Review of minibinder variants against nematode profilin

Target, nematode profilin: MSGWNAYIDTMTGSAPSIKRAAIVGAADGAVWARTEDTNQFKASEVELKAFVALFDDITNVPSKGADIEGVHYVVPRVEESLIFGKKENTGFFAAKTKSAVLIAVYEGPNEVASQVRKAVESMQTYLTSAGY

Starting minibinder, 88 residues: SEAVEAAAAREIRGYERETLIPIAPLNAIEDRELRRIRRRGRREGLSPEEVEAAEMRAYNIVYYYFDILVNRLQRRIRRVRRRARAAQ

Modelled complex:
């Protein structure tokens, strides 16, 4: 298992409701790794740059919502380095480390949201401990 | 037309702001419950796994209400967009 793709596989494997995921650079939104093929995480460079910038003014994110993969999400909750977005039966959790932003897009009822959050936060903790 | 689309966008932003009102106390409740769980964990010497399980239960309760509110908002947005399309 090479590079950043192993971390994507770990996240998606720990929470099966995650359908698409990415690890992107915190400064510029550059894609370091993402789910590929039939589950390709599809977000433009412009969209990802705007998305990671949300973390710079996180208390205002709920009033703006968030856009990723061309989908607009309501953001009911933010924490210091975590954004939760929701649209109908889908949602996302995104978490920031010093150098990266983790994004997981999931499908399913609310019962799976806490599992997705755990998967994203566990990886956030791991990357932080590894110096990212 | 642009005027119709602008009016629809304004109406949608209004509904989004309205939805944040009931969301705010849910966030406050979640924050308070998380603090209670963590304090109890320290007081009773609970394992990290036990504290995490309690936190996940609290998240599940609040996320249930977020889902109800967001789905209601989405239905309103769809209605506004249908009206705007019909007006063009």
């Amino acid at each position: 298992m090479s590079g950043w793709n192993a971390y994507i596989d770990t996240m998606t494997g720990s929470a099966p409701s995650i359908k698409r995921a990415a690890i992107v650079g915190a400064a510029d939104g550059a894609v370091w790794a993402r789910t590929e093929d039939t589950n390709q995480f599809k977000a433009s460079e412009v969209e990802l740059k705007a998305f990671v910038a949300l973390f710079d003014d996180i208390t205002n994110v709920p009033s703006k919502g968030a856009d990723i993969e061309g989908v607009h999400y309501v953001v009911p909750r933010v924490e210091e380095s975590l954004i939760f977005g929701k649209k109908e039966n889908t949602g996302f959790f995104a978490a920031k480390t010093k150098s990266a932003v983790l994004i997981a897009v999931y499908e399913g009822p609310n019962e799976v949201a806490s599992q997705v959050r755990k998967a994203v936060e566990s990886m956030q903790t791991y990357l932080t401990s590894a110096g990212y | 037309s642009e005027a119709v689309e602008a009016a629809a966008a304004r109406e949608i932003r209004g509904y989004e702001r309205e939805t944040l009102i009931p969301i705010a106390p849910l966030n406050a409740i979640e924050d308070r419950e998380l603090r209670r769980i963590r304090r109890r964990g320290r007081r009773e010497g609970l394992s990290p796994e036990e504290v995490e399980a309690a936190e996940m239960r609290a998240y599940n309760i609040v996320y249930y209400y977020f889902d109800i509110l967001v789905n209601r908002l989405q239905r309103r947005i769809r209605r506004v967009r249908r009206r705007a399309r019909a007006a063009q």

The site covered strands and loops of profilin, including Val74, Pro76, Arg77, Phe84, Lys86 and Glu88, and a neighbouring helix bearing Asn110, Ala113, Ser114 and Arg117. The binder laid its first and second helices across this surface.

All structures, and all verdicts on whether binding rose, fell or held, were computed rather than measured. Each mutant was made from and compared with the template, meaning the best design at that point.

1. Asp67Trp replaced a second-helix aspartate that formed a salt bridge with profilin's Lys86 and lay against its Asn110. The edit was evaluated for its effect on binding, and the prediction was strongly unfavorable. The mutant could not be placed reliably on the target. A bulky indole probably did not fit between these polar side chains.

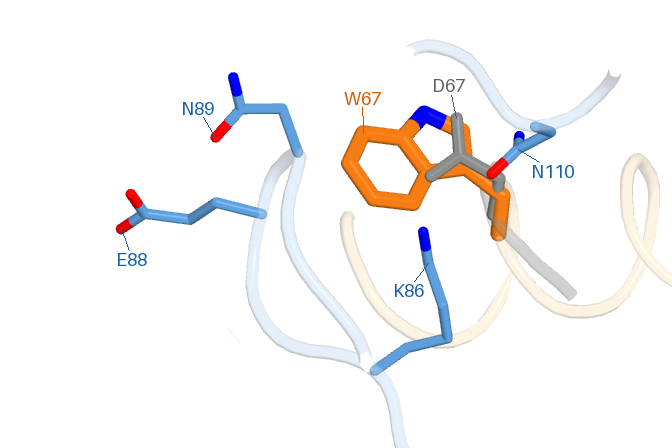
Asp67Trp near profilin's Lys86 and Asn110, with the old side chain in gray, the new one in orange and target residues in blue. These views use one predicted model apiece and draw its polar contacts as dashes; the description keeps to bonds found in a majority of the models.

2. Asn60Gln lengthened a second-helix amide that hydrogen-bonded to profilin's Ser114. The computed result read as probably no real difference in affinity, and the template stayed. Gln60 kept that bond and added a backbone hydrogen bond with the target's Asn110, while binder Asp67 lost its close packing against the target's Lys86. Either amide seemed able to serve here.

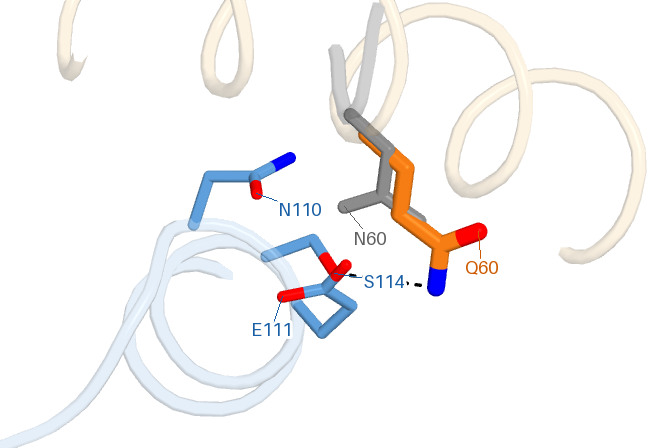
Asn60Gln beside profilin's Asn110, Glu111 and Ser114.

3. Tyr63Asn removed a second-helix ring that sat among profilin's Phe84, Phe93, Ala113 and Ser114 and hydrogen-bonded to its Arg117. This mutant was predicted to be a weaker binder than the template. Asn63 touched only the target's Asn110. The short polar side chain likely left the largely nonpolar pocket between strands and helix unfilled.

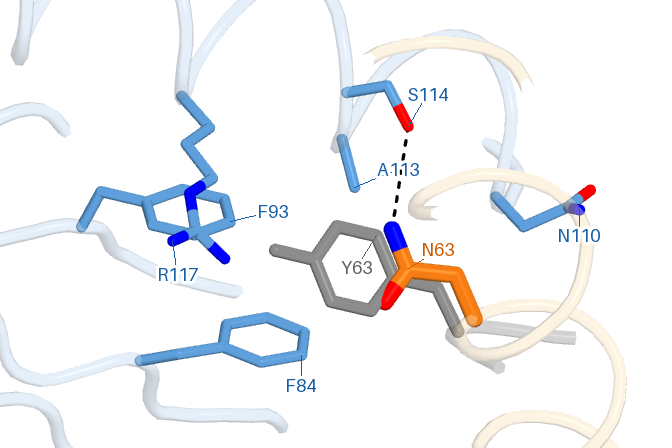
Tyr63Asn with profilin's Phe84, Phe93, Asn110 and Arg117.

4. Tyr63Leu put an aliphatic side chain in place of the same pocket-filling tyrosine. The prediction was a loss of affinity. Leu63 reached the target's Phe84, Asn110, Ala113 and Ser114, but neither Phe93 nor Arg117. Hydrophobic character alone apparently could not replace the ring's reach and its hydroxyl.

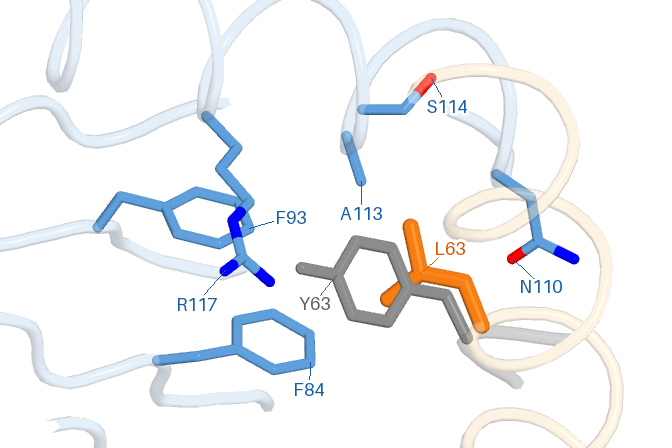
Tyr63Leu among profilin's Phe84, Phe93, Ala113, Ser114 and Arg117.

5. Gln74Arg placed a positive charge where a second-helix glutamine rested against profilin's loop residue Glu88. Assessed for its effect on modelled binding, the edit was highly unfavorable. No dependable pose emerged, so contacts could not explain the result. Arginine might have paired with Glu88, but the target's Lys86 and Lys87 were also close and may have repelled it.

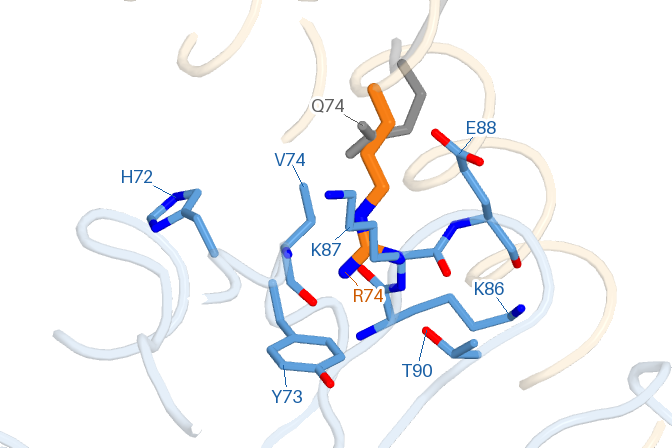
Gln74Arg, laid onto the earlier design's pose, near profilin's Lys86, Lys87 and Glu88.

6. Glu16Asp shortened a first-helix acid that only grazed profilin's His72. The modelling pointed to a large drop in affinity. The mutant's position on the target became uncertain, which so faint a contact did little to explain. Aspartate may have fallen short of the histidine, and it also supports a helix less well than glutamate.

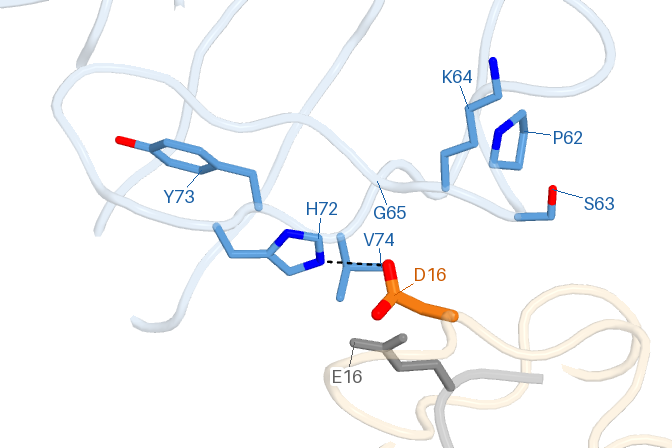
Glu16Asp near profilin's Pro62, His72 and Val74.

7. Leu20Tyr enlarged a first-helix residue that leaned on profilin's Pro62. The mutant was expected to bind far more weakly than the template. It had no well-defined bound arrangement. The longer, rigid ring may have crowded the target's surface around Pro62, where leucine had fitted.

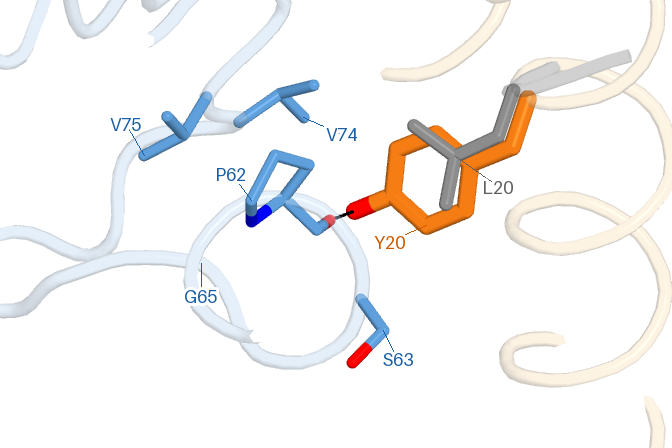
Leu20Tyr beside profilin's Pro62, Ser63 and Val74.

8. Phe66Lys exchanged a second-helix ring that nestled against profilin's Pro76, Arg77 and Phe84 for a flexible, charged chain. Predicted affinity fell steeply. No trustworthy complex was obtained. The edit probably removed nonpolar cover from the proline and phenylalanine while bringing a like charge toward Arg77.

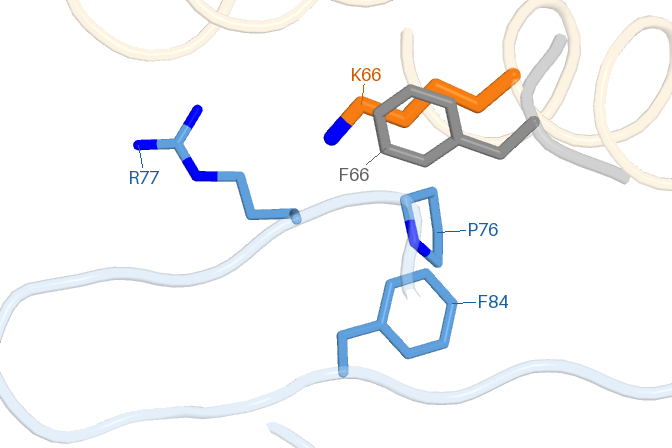
Phe66Lys with profilin's Pro76, Arg77 and Phe84.

9. Asn27Glu changed a first-helix amide that hydrogen-bonded to the backbone of profilin's Pro76, and both touched and hydrogen-bonded to its Arg77. The computed verdict on binding was strongly unfavorable. The mutant found no convincing position on the target. Glutamate is longer and cannot donate a hydrogen bond to a backbone carbonyl, which plausibly outweighed any attraction to the arginine.

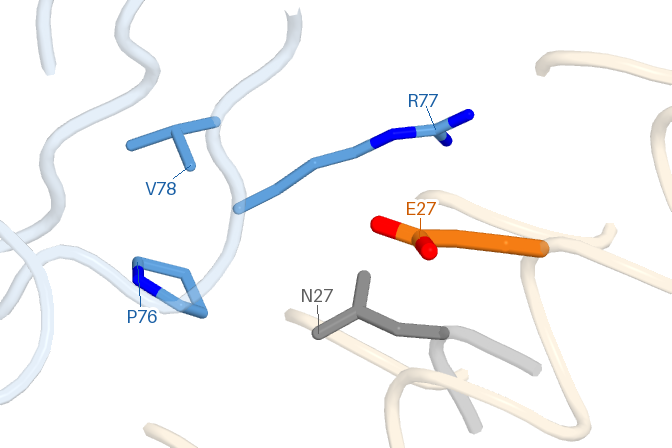
Asn27Glu beside profilin's Pro76, Arg77 and Val78.

10. Ala28Arg added a long, basic side chain at a first-helix position with no lasting contact with profilin. The prediction read as a probable gain in affinity, and this mutant became the template. Arg28 made no consistent contact either, so the interface did not account for the gain. An effect on the binder's own helix or charge distribution was possible.

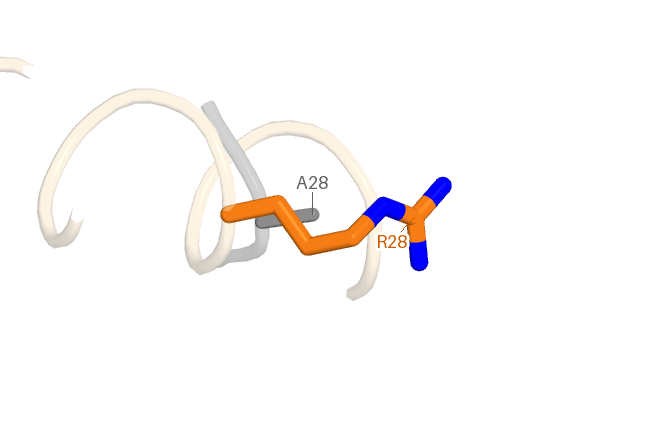
Ala28Arg, with no target residue close enough to be drawn.

11. Glu16Phe put an aromatic ring in place of the glutamate, which in the new template hydrogen-bonded to profilin's His72. The mutant was modelled as a much weaker binder than the template. Its placement was too uncertain to assign contacts. Together with Glu16Asp, this suggested that the position needed both the length and the polar tip of glutamate.

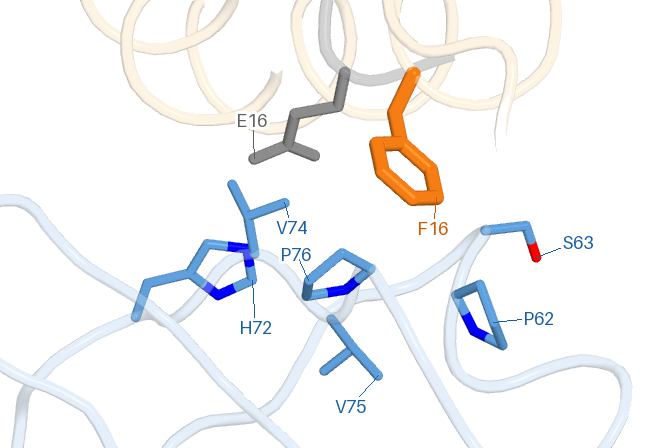
Glu16Phe near profilin's His72, Val74 and Pro76.

12. Tyr63Phe removed only the hydroxyl through which the pocket tyrosine bonded to profilin's Arg117. The result was a predicted loss of affinity. Phe63 retained the ring's contacts and also touched the target's Asn110, but the hydrogen bond was gone. Elsewhere, binder Arg81 no longer sat near the like-charged Lys87 of the target. The hydroxyl seemed to matter in this template, beyond the ring's filling of the pocket.

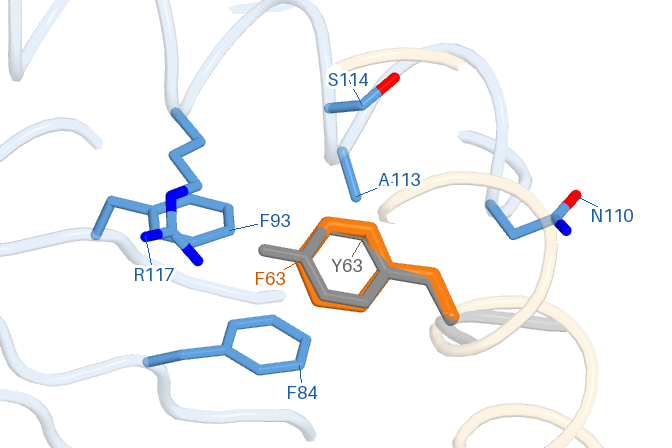
Tyr63Phe among profilin's Phe84, Phe93, Asn110 and Arg117.

13. Phe66Leu set a smaller nonpolar residue where the ring met profilin's Pro76, Arg77 and Phe84. Its effect on binding was computed to be very unfavorable. Leu66 merely brushed Pro76 and Phe84 and no longer lay against Arg77. Since lysine had also fared badly, this patch probably required the breadth of an aromatic face.

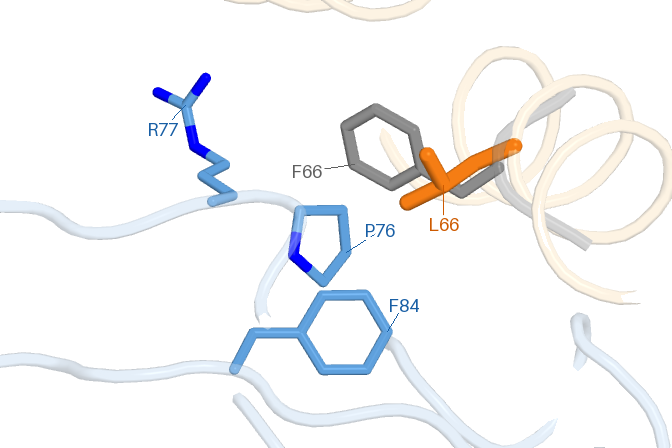
Phe66Leu with profilin's Pro76, Arg77 and Phe84.

14. Val70Ile added one carbon to a second-helix residue that rested on profilin's Lys86. The modelling indicated a likely rise in affinity, and the edit joined Ala28Arg in the template. Ile70 kept that contact and extended to the target's Val74 and Pro76. It appeared to fill spare room over a nonpolar patch while preserving valine's branched shape.

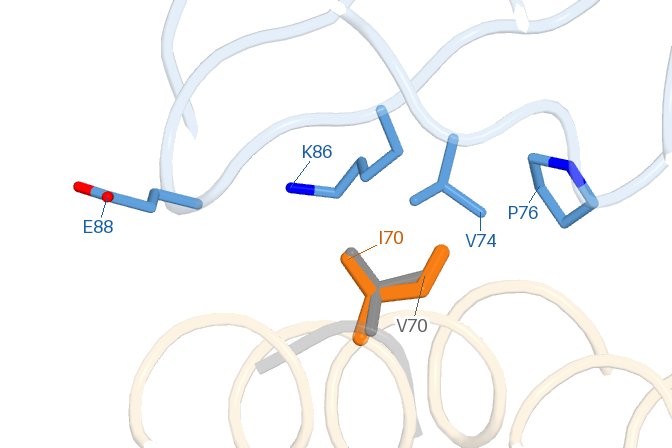
Val70Ile beside profilin's Val74, Pro76 and Lys86.

15. Asp67Asn neutralized the aspartate, which here formed a salt bridge with profilin's Lys86, touched its Asn110 and hydrogen-bonded to that residue's backbone. The mutant was predicted to bind about as well as the template and was not kept. Asn67 hydrogen-bonded to Lys86 and lay against both target residues. The charge thus seemed dispensable when a polar group of similar size took its place.

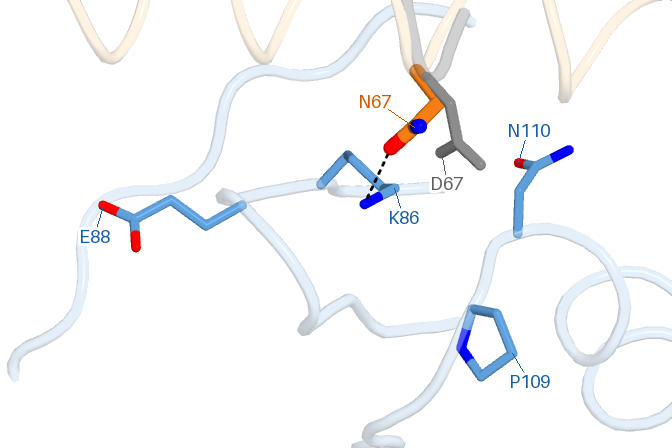
Asp67Asn near profilin's Lys86, Pro109 and Asn110.

16. Glu30Leu removed a first-helix acid that lay along profilin's Arg77 and formed salt bridges with its Arg77 and Arg117, while sitting close to its Glu79. Predicted affinity rose, and the edit was carried into the template. Leu30 still lay along Arg77. Binder Tyr59 gained a hydrogen bond to the target's Glu79 and lost contact with its Ser114, and binder Tyr63 lost its bond to Arg117. Relief of the repulsion with Glu79, along with the new tyrosine bond, may have outweighed these losses and that of the salt bridges.

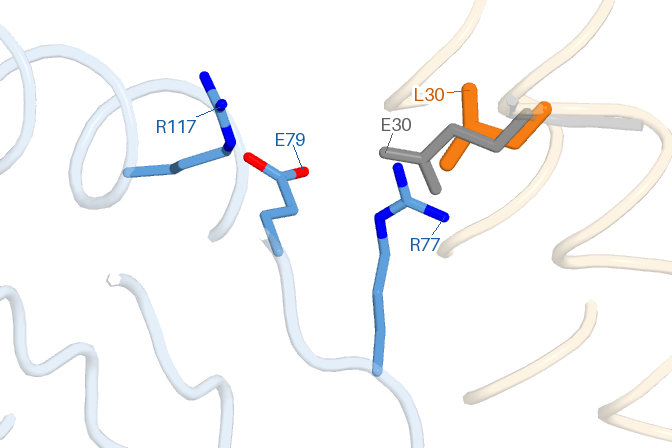
Glu30Leu with profilin's Arg77, Glu79 and Arg117.

17. Tyr64Gln replaced a second-helix ring that only skimmed profilin's Asn110. The computed call on binding was neutral, so the template was unchanged. Gln64 made glancing contact with the target's Asn110 and Glu111, and binder Asn60 lost a backbone hydrogen bond with Asn110. This position at the rim probably contributed little with either residue.

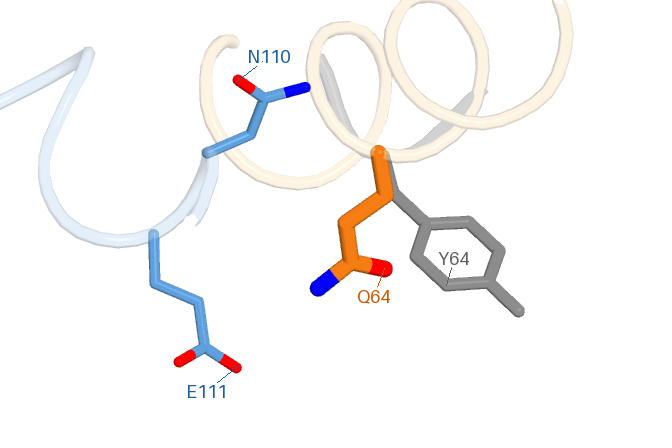
Tyr64Gln beside profilin's Asn110 and Glu111.

18. Asp67Glu lengthened the acid that paired with profilin's Lys86. The prediction suggested no real change in affinity, and aspartate was retained. Glu67 gave up the salt bridge but rested against the target's Lys86 and Asn110 and hydrogen-bonded to the latter's backbone. As with asparagine, one set of polar contacts apparently substituted for another.

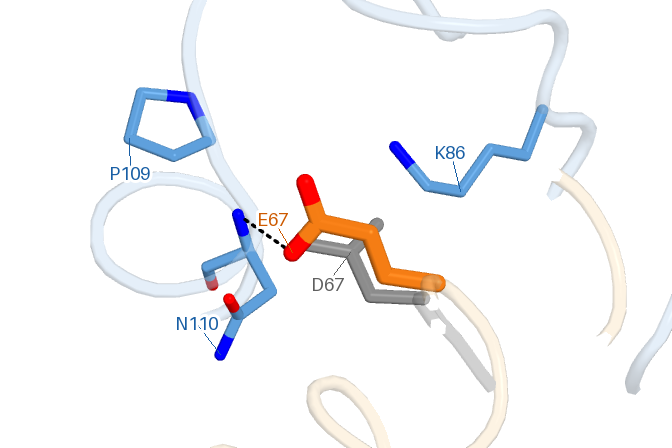
Asp67Glu near profilin's Lys86, Pro109 and Asn110.

The best design overall was Ala28Arg/Glu30Leu/Val70Ile. It was predicted to bind far better than the starting design, and its interface was modelled with confidence.

Final sequence: SEAVEAAAAREIRGYERETLIPIAPLNRILDRELRRIRRRGRREGLSPEEVEAAEMRAYNIVYYYFDILINRLQRRIRRVRRRARAAQ

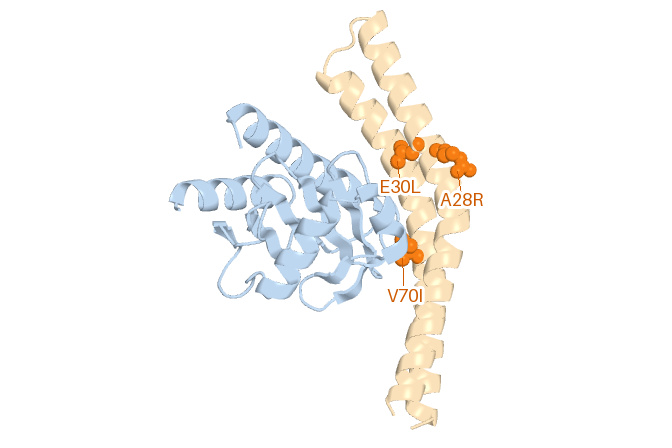
The whole final complex, with profilin in pale blue, the binder in pale orange and the Ala28Arg/Glu30Leu/Val70Ile side chains as orange spheres.

The predictions favored an aromatic core on the binder's second helix: Tyr63 in the pocket by profilin's Phe84 and Phe93, and Phe66 across its Pro76, Arg77 and Phe84. Tyrosine was preferred at 63, although its bond to the target's Arg117 was absent from the final model. Around this core, medium-sized nonpolar residues did well, with Ile70 over the target's Pro76 and Lys86, and Leu30 along its Arg77. Binder Arg28 was favored without any steady contact.

Several other binder positions were best left as they were: Asn27 for its amide at the backbone of profilin's Pro76, Glu16 for its reach to the target's His72, Gln74 beside the target's Glu88, and Leu20. There was more freedom at binder position 67, which accepted aspartate, asparagine or glutamate, and at 60 and 64, which accepted glutamine.

The predictions argued against large rings at binder positions 16, 20 and 67, a shorter acid at 16, and nonaromatic residues at 63 or 66. They also disfavored glutamate at 27 or 30 and arginine at 74, despite an opposite charge on the target near each. On this surface of mixed charges, shape and hydrogen-bond fit appeared to count for more than simple charge pairing.